# Nanobody contacts on a cupin mannose-6-phosphate isomerase

The surface covered in this work was a patch of β-strands and adjoining loops, mixing nonpolar, polar and charged side chains. It belongs to a cupin-superfamily mannose-6-phosphate isomerase from Thiohalomonas denitrificans, and the binder was a nanobody. All structures and binding effects described here came from computation, not experiment.

Target sequence: MRTYTIMPENGFHVLGKSDRSEAATMVLEAGETTGGADNRHSGSDQWLYVLQGSGEATVGDASVGLTPGMLLLIEAGETHQVSASPDGPLQTLNFYAPPAY

Starting nanobody: QVQLVESGGGLVQSGDSLRLSCTASGRTYSIVIMGWYRQAPGKRRELVADIFTDGDTDYADSVKGRFTISRDNTKDTVYLQMNSLKPEDTAVYYCNAEDGFFEKDYWGKGTQVTVSS

Folding the sequences together gives this model.
């Protein structure tokens, strides 16, 4: 059994993984945006849970506003981009199945 | 945001060894994968070896048992130990780093490795 205390820090940090899944934190500073519109994980689903803050996710052609408690599934091969609100940081907890990193 | 500088390339004879190194600088704390790719004249760039944050590794079939990738996280440096080199290993070797935050790759300028018969 392994346990992890979630202490979100700016950037992307892998917490741990098994053969089947991987956990990471991702914190965007206010107004910050991940990658480009063509970003994707060709082999892994990504579950993104919003811990704190607000922002927006674009997956394929669809967009959704992000708020605390929201859980977003980004399926393998889907393009995506995540942005934090200019008002403050967006803190997320992410799971990949299978591991992406 | 991240710069990669390779070193250790050169001209060697078949059967010789070389050790490549690549040091990352800049905003490196979101780098989750480092690795080596190579491109021979007239061919596509191909994966040689990857190393993940947890120390897991991947190798191309053509280099398994001959090449070893390793990583020193305290110096943001990745190494490729290349043993039993063959003429078909001749290529420009590129360091690669994948950033989990921006979900993009960074590339070095490459270092030439030439293996003569």
């Amino acid at each position: 059994m392994r346990t992890y205390t979630i202490m979100p820090e700016n950037g992307f940090h892998v917490l741990g993984k098994s053969d089947r899944s991987e956990a990471a934190t991702m914190v965007l500073e206010a107004g910050e945006t991940t990658g480009g519109a063509d970003n994707r994980h060709s082999g892994s689903d990504q579950w993104l849970y919003v811990l704190q803050g607000s922002g927006e996710a674009t997956v394929g052609d669809a967009s959704v506003g992000l708020t605390p408690g929201m859980l977003l599934l980004i399926e393998a091969g889907e393009t995506h981009q995540v942005s934090a609100s200019p008002d403050g940081p967006l803190q997320t907890l992410n799971f990949y199945a299978p591991p992406a990193y | 945001q991240v710069q990669l500088v390779e070193s250790g390339g050169g001209l060697v004879q078949s059967g010789d060894s070389l050790r490549l190194s690549c040091t990352a600088s800049g905003r490196t704390y979101s780098i989750v994968i480092m690795g080596w790719y190579r491109q021979a004249p007239g061919k596509r760039r191909e994966l040689v070896a990857d190393i993940f944050t947890d120390g897991d590794t991947d190798y191309a079939d053509s280099v398994k048992g001959r090449f070893t990738i390793s990583r020193d996280n305290t110096k943001d440096t990745v190494y490729l130990q290349m043993n039993s080199l063959k003429p078909e290993d001749t290529a420009v070797y590129y360091c690669n780093a994948e950033d989990g935050f921006f979900e993009k790759d960074y590339w070095g300028k490459g270092t030439q490795v030439t293996v003569s018969s």

Residues are numbered sequentially along each chain, not by an antibody scheme. Every change was made in the binder, and each variant was compared with the working design, meaning the best one up to that point.

## The CDR1 and CDR3 loops

Per the model, Arg27Ser in CDR1 with Phe102His in CDR3 probably lowered affinity. Neither the starting design nor this variant had a reliable pose, so no contact could explain the difference.

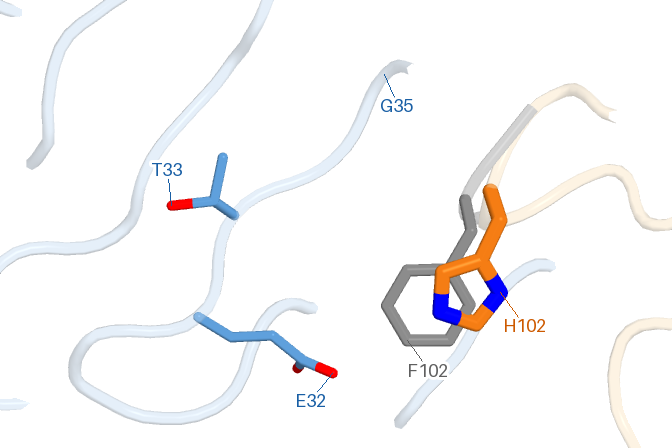
Phe102His near target Glu32, Thr33 and Gly35, with the old side chain in gray, the new one in orange and target residues in blue. Only one of the repeated predictions is pictured each time, with dashes for its possible hydrogen bonds; the text counts only contacts that most of the models share.

In this model, Phe101Ser with Phe102His appeared to leave the binder worse at binding. Two neighboring CDR3 phenylalanines became polar, but the placement was again too uncertain to interpret. The starting sequence remained the working design.

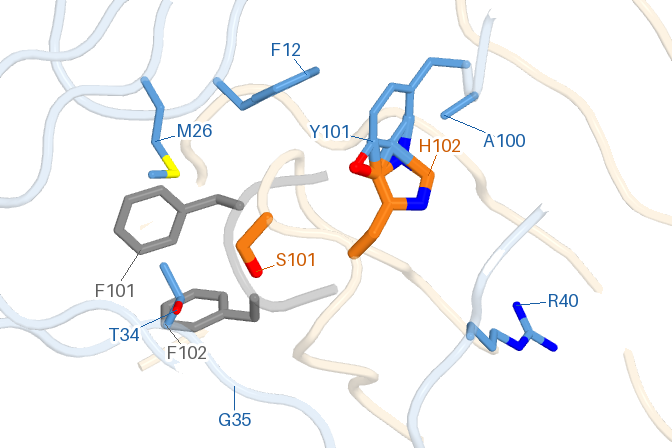
Phe101Ser and Phe102His near target Phe12, Met26, Thr34 and Gly35.

## CDR2 and CDR3 against the strands and loops

In silico, Phe52His in CDR2 raised affinity greatly, and it entered the working design. The complex now had a credible pose, in which His52 hydrogen-bonded to target Lys17 and to the backbone of target Tyr101, while also resting against that tyrosine. Histidine keeps a flat ring but adds nitrogens that can form hydrogen bonds, which plausibly helped fix the binder in place.

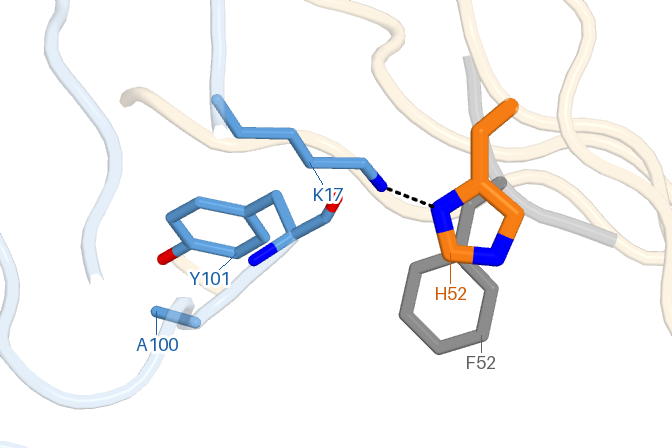
Phe52His beside target Lys17, Ala100 and Tyr101.

Thr53Ser with Phe101Met was expected to leave the complex about as strong as before, and was not kept. Either residue at CDR2 position 53 only grazed target Val14. Binder Phe101 had lain against target Gly11, Met26, Leu28, Glu32 and Thr34, and methionine retained the first three. Binder Tyr29 and Gly100 gained hydrogen bonds and Phe102 reached target Glu32, while Ser30 lost its bond to the target Phe12 backbone. A flexible nonpolar side chain seemed tolerable at 101.

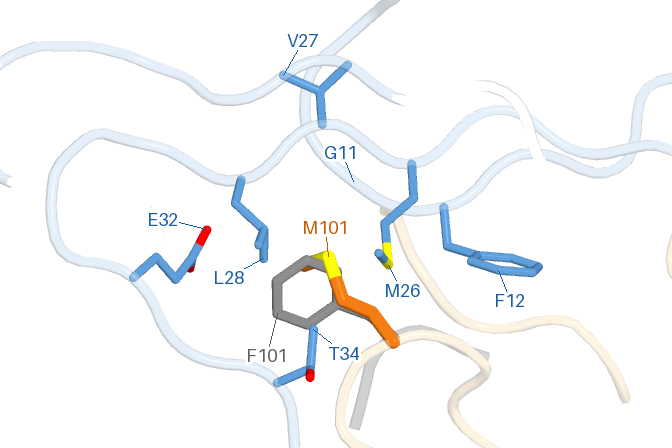
Phe101Met among target Gly11, Met26, Leu28, Glu32 and Thr34.

With Asp56Asn and Glu103Met, the binder was predicted to bind far worse, and its pose became uncertain. Asp56 in CDR2 had formed a salt bridge with target Lys17, and Glu103 in CDR3 had hydrogen-bonded to target Asn39 and His80. Asparagine lacks the charge for the first role and methionine the polar group for the second, so either loss could have been responsible.

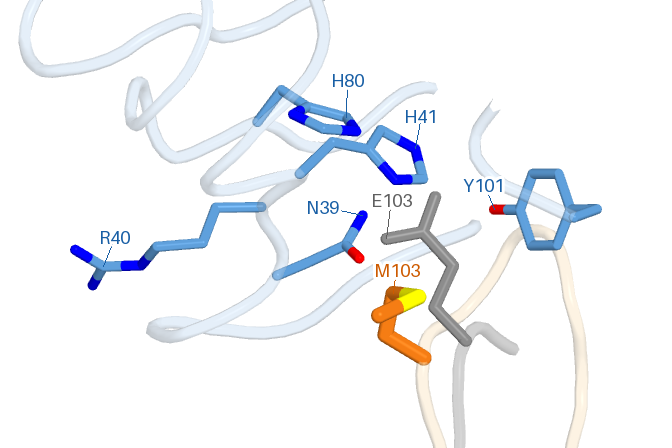
Glu103Met near target Asn39, His41 and His80.

Set against the working design, the Lys104Glu variant bound more weakly in the prediction. Neither side chain at this CDR3 position held a steady contact with the target, so contacts did not explain the result. Added negative charge may have been unfavorable near a target that is acidic overall.

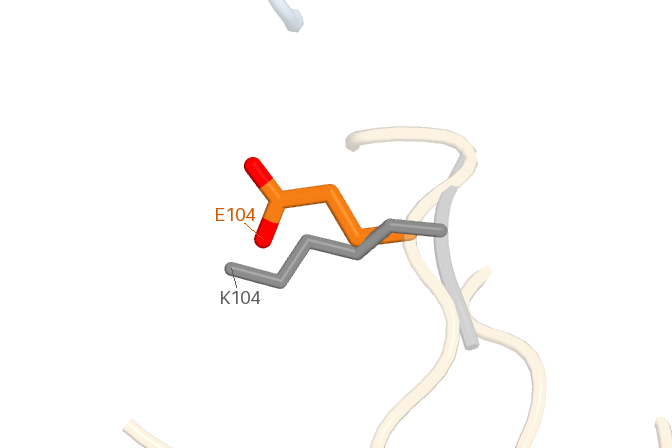
Lys104Glu, with no target residue close enough to be drawn.

Per the model, Asp54Ser with Phe101Arg probably lowered affinity sharply, and no dependable pose remained. Asp54 in CDR2 had also formed a salt bridge with target Lys17, which serine cannot do. Arginine meanwhile brought a charge to the position facing target Met26 and Leu28. Both were plausible causes.

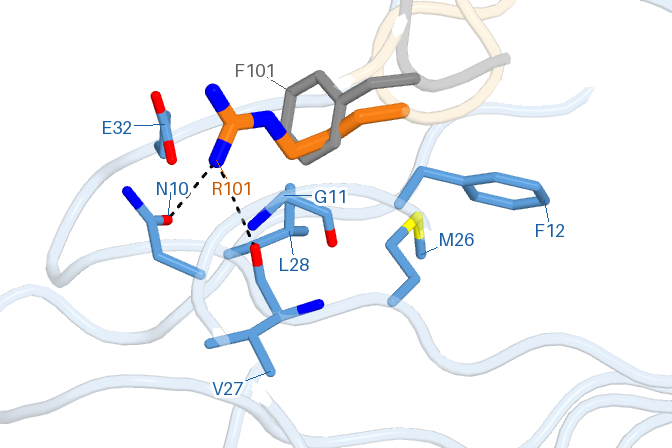
Phe101Arg near target Gly11, Phe12, Met26 and Leu28.

In this model, Asp54Tyr with Asp56Gln appeared to make the binder much worse at binding, again without a settled pose. Both carboxylates that had paired with target Lys17 were gone, suggesting that the lysine needed an acidic partner, although the bulk of tyrosine could also have interfered.

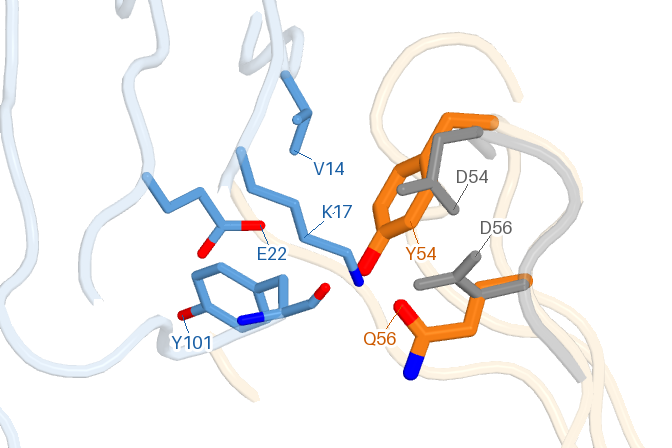
Asp54Tyr and Asp56Gln, laid onto the earlier pose, near target Val14, Lys17 and Glu22.

## The target's Asn10 and Gly35 loops

In silico, Tyr29Asn with Met34Thr, both in CDR1, raised affinity, and the pair was carried forward. Binder Tyr29 had leaned on target Asn10, Gly11 and His13, whereas asparagine hydrogen-bonded to the Asn10 backbone. A short amide may suit this loop better than a large ring. Binder position 34 had no lasting contact before or after, but an indirect contribution could not be excluded.

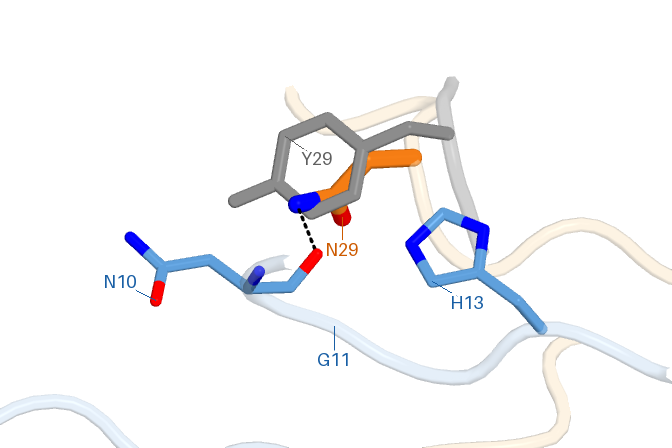
Tyr29Asn beside target Asn10, Gly11 and His13.

Phe102Thr with Lys104Glu was expected to weaken the complex. Binder Phe102 had made a backbone hydrogen bond to target Asn39, while threonine only brushed target Gly35, and position 104 still lacked steady contacts. Binder Asn29 and Gly100 gained contacts, but Ser30 lost its hold on target Phe12, as did Phe101 on target Glu32. Lys104Glu had been unfavorable alone and was the likelier cause.

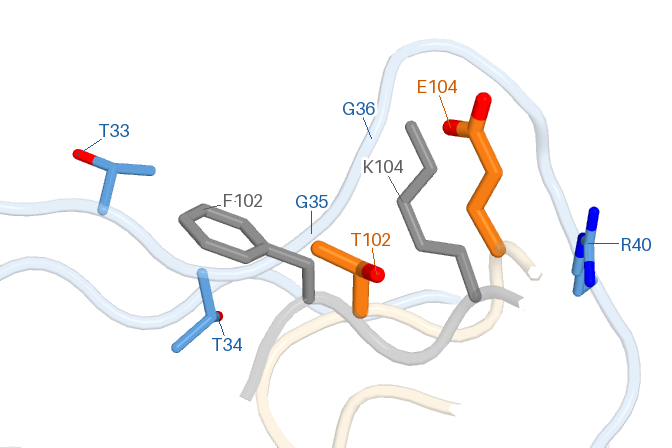
Phe102Thr and Lys104Glu, with target Thr33, Thr34, Gly35 and Arg40.

With Thr53Ser and Phe102Thr, the binder was predicted to bind better, and both joined the working design. Ser53 still only skimmed target Val14, and Thr102 again exchanged the Asn39 bond for a glancing contact with target Gly35. These contacts did not account for the gain, and neither change was tested alone. The result did support the suspicion that Lys104Glu had hurt the previous variant.

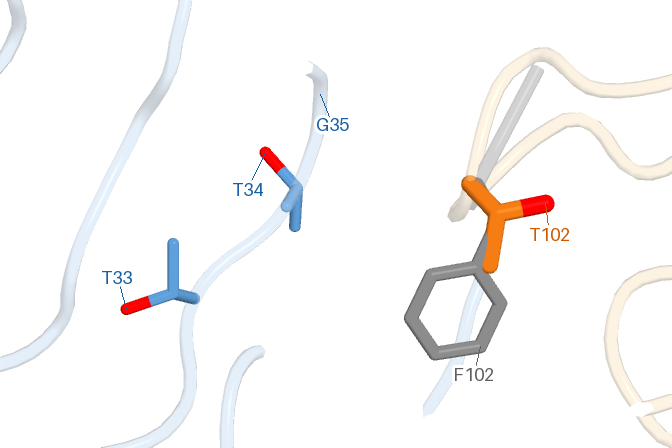
Phe102Thr beside target Thr33, Thr34 and Gly35.

## Around target Phe12, Met26 and Tyr101

Compared with the working design, the variant carrying Val32Ile and Phe101Glu bound far more weakly in the model and had no reliable pose. Binder Val32 in CDR1 had sat against target Phe12 and Tyr101, where an extra carbon might not fit. Glutamate at binder position 101 would put a charge against nonpolar residues and near target Glu32. The two effects could not be separated.

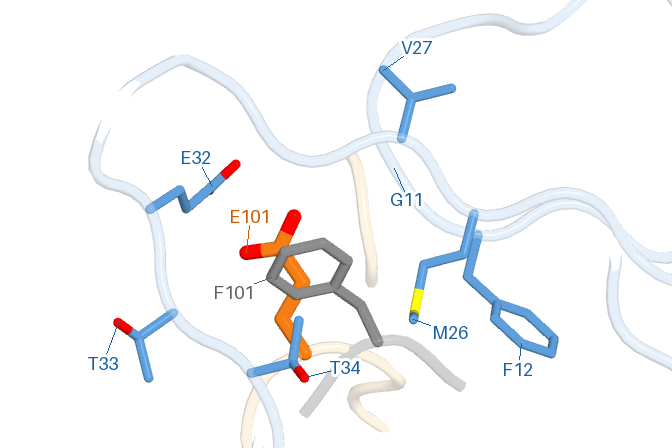
Phe101Glu, laid onto the earlier pose, near target Phe12, Met26, Glu32 and Thr34.

Per the model, Thr34Met with His52Phe, which restored two starting residues, probably reduced affinity greatly. Phe52 touched target Tyr101 but lost histidine's hydrogen bonds to that residue's backbone and to target Lys17. Closer contact between binder Ser53 and target Val14 did not compensate. Met34 still had no steady partner, so this result and the earlier single change pointed mainly to position 52.

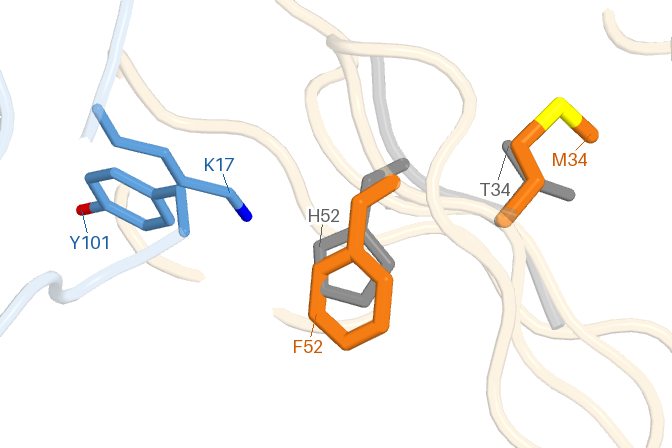
His52Phe and Thr34Met, with target Lys17 and Tyr101.

In this model, Asn29Leu with Asp105Leu appeared to leave the binder far worse at binding, with its placement unresolved. Leucine's side chain cannot replace the hydrogen bond from binder Asn29 to the target Asn10 backbone. Asp105 in CDR3 had no steady target contact, though its replacement might have disturbed the loop.

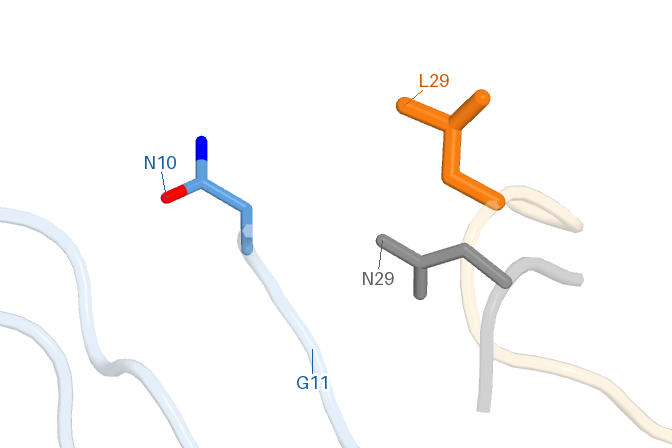
Asn29Leu, laid onto the earlier pose, beside target Asn10 and Gly11.

In silico, Asp99Ser with Phe101Ile, both in CDR3, raised affinity, and the working design took up both. Asp99 had held no steady contact, and Ser99 lightly touched target Tyr101. Ile101 kept phenylalanine's contacts with target Gly11, Met26, Leu28 and Thr34, and traded Glu32 for Phe12. Binder Arg27 gained hydrogen bonds to target Asn10 and the Val27 backbone and lay against target Glu29, while binder Ser30 left Phe12. A better fit of the branched side chain, the removal of a negative charge, or both could have helped.

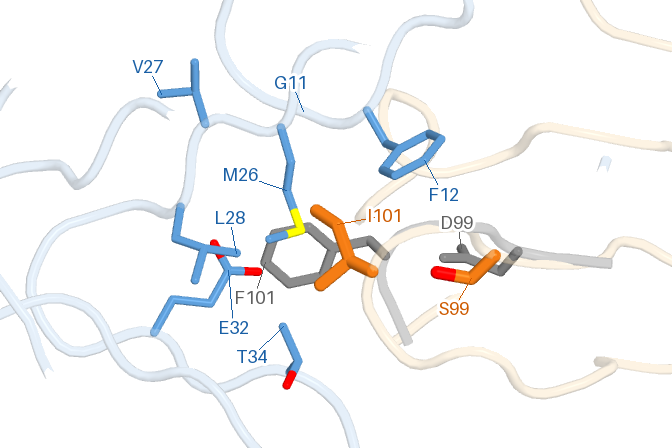
Phe101Ile and Asp99Ser, with target Gly11, Phe12, Met26, Leu28 and Thr34.

## CDR1 beside target Asn10 and Glu32

Arg27Asn with Asn29Tyr was expected to weaken the complex substantially. Binder Arg27 had reached target Asn10, Val27 and Glu29 and formed a salt bridge with Glu32, which the shorter, neutral asparagine merely grazed. Tyr29 kept the backbone-to-backbone bond with target Phe12 but lost the Asn10 bond and the Gly11 contact. New hydrogen bonds from binder Ile101 to target Gly35 and from binder Glu103 to target Tyr101 apparently could not offset these losses.

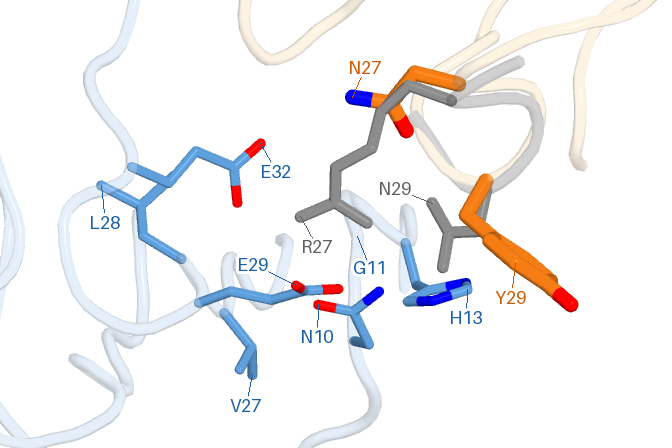
Asn29Tyr and Arg27Asn near target Asn10, Gly11, Val27, Glu29 and Glu32.

With Asn29Thr and Val32Phe, the binder was predicted to bind much worse, and no trustworthy pose emerged. Threonine may have been too short to reach the target Asn10 backbone, and phenylalanine too large for valine's place against target Phe12 and Tyr101. Neither change was kept.

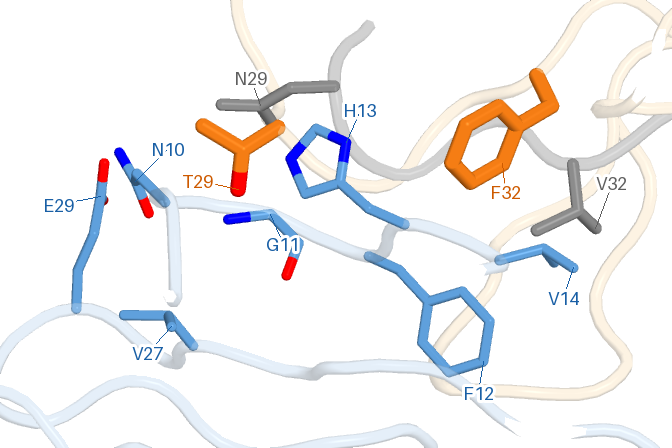
Asn29Thr and Val32Phe, laid onto the earlier pose, near target Asn10, Gly11, Phe12 and His13.

## The whole interface

The best design carried Tyr29Asn, Met34Thr, Phe52His, Thr53Ser, Asp99Ser, Phe101Ile and Phe102Thr. It was predicted to bind far better than the starting nanobody, and its interface was modelled with confidence.

Final nanobody: QVQLVESGGGLVQSGDSLRLSCTASGRTNSIVITGWYRQAPGKRRELVADIHSDGDTDYADSVKGRFTISRDNTKDTVYLQMNSLKPEDTAVYYCNAESGITEKDYWGKGTQVTVSS

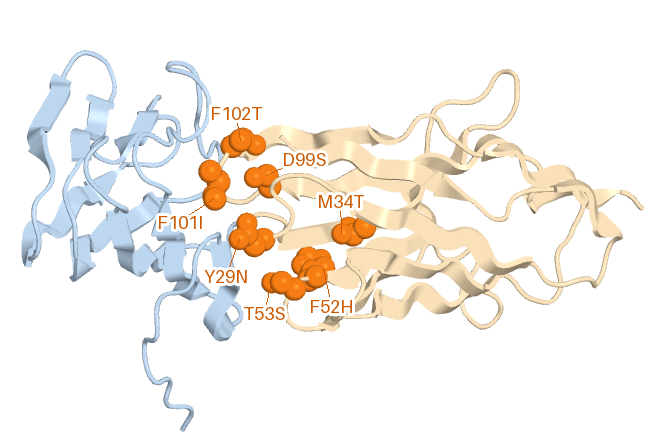
The final complex, with the target in pale blue, the binder in pale orange and side chains that differ from the start as orange spheres.

The predictions favored a nonpolar center with polar contacts around it. Binder position 101 suited a hydrophobic side chain, such as isoleucine, against target Gly11, Phe12, Met26, Leu28 and Thr34. Target Tyr101 was covered by binder Val32, Ile33 and Glu98, and its backbone hydrogen-bonded to His52, the best-supported single improvement.

At the edges, the predictions favored an acid at binder position 54 for target Lys17, and glutamate at 103 for hydrogen bonds to target Asn39, His41 and His80. In CDR1 they favored asparagine at 29 for the target Asn10 backbone, and arginine at 27 to reach Asn10 and Val27 and pair with Glu32.

They disfavored phenylalanine at binder position 52 and glutamate at 104. On less certain evidence from paired changes, they also argued against polar or charged residues at 101, anything larger than valine at 32, replacing Arg27 or Asn29, and removing the acids at 54, 56 or 103.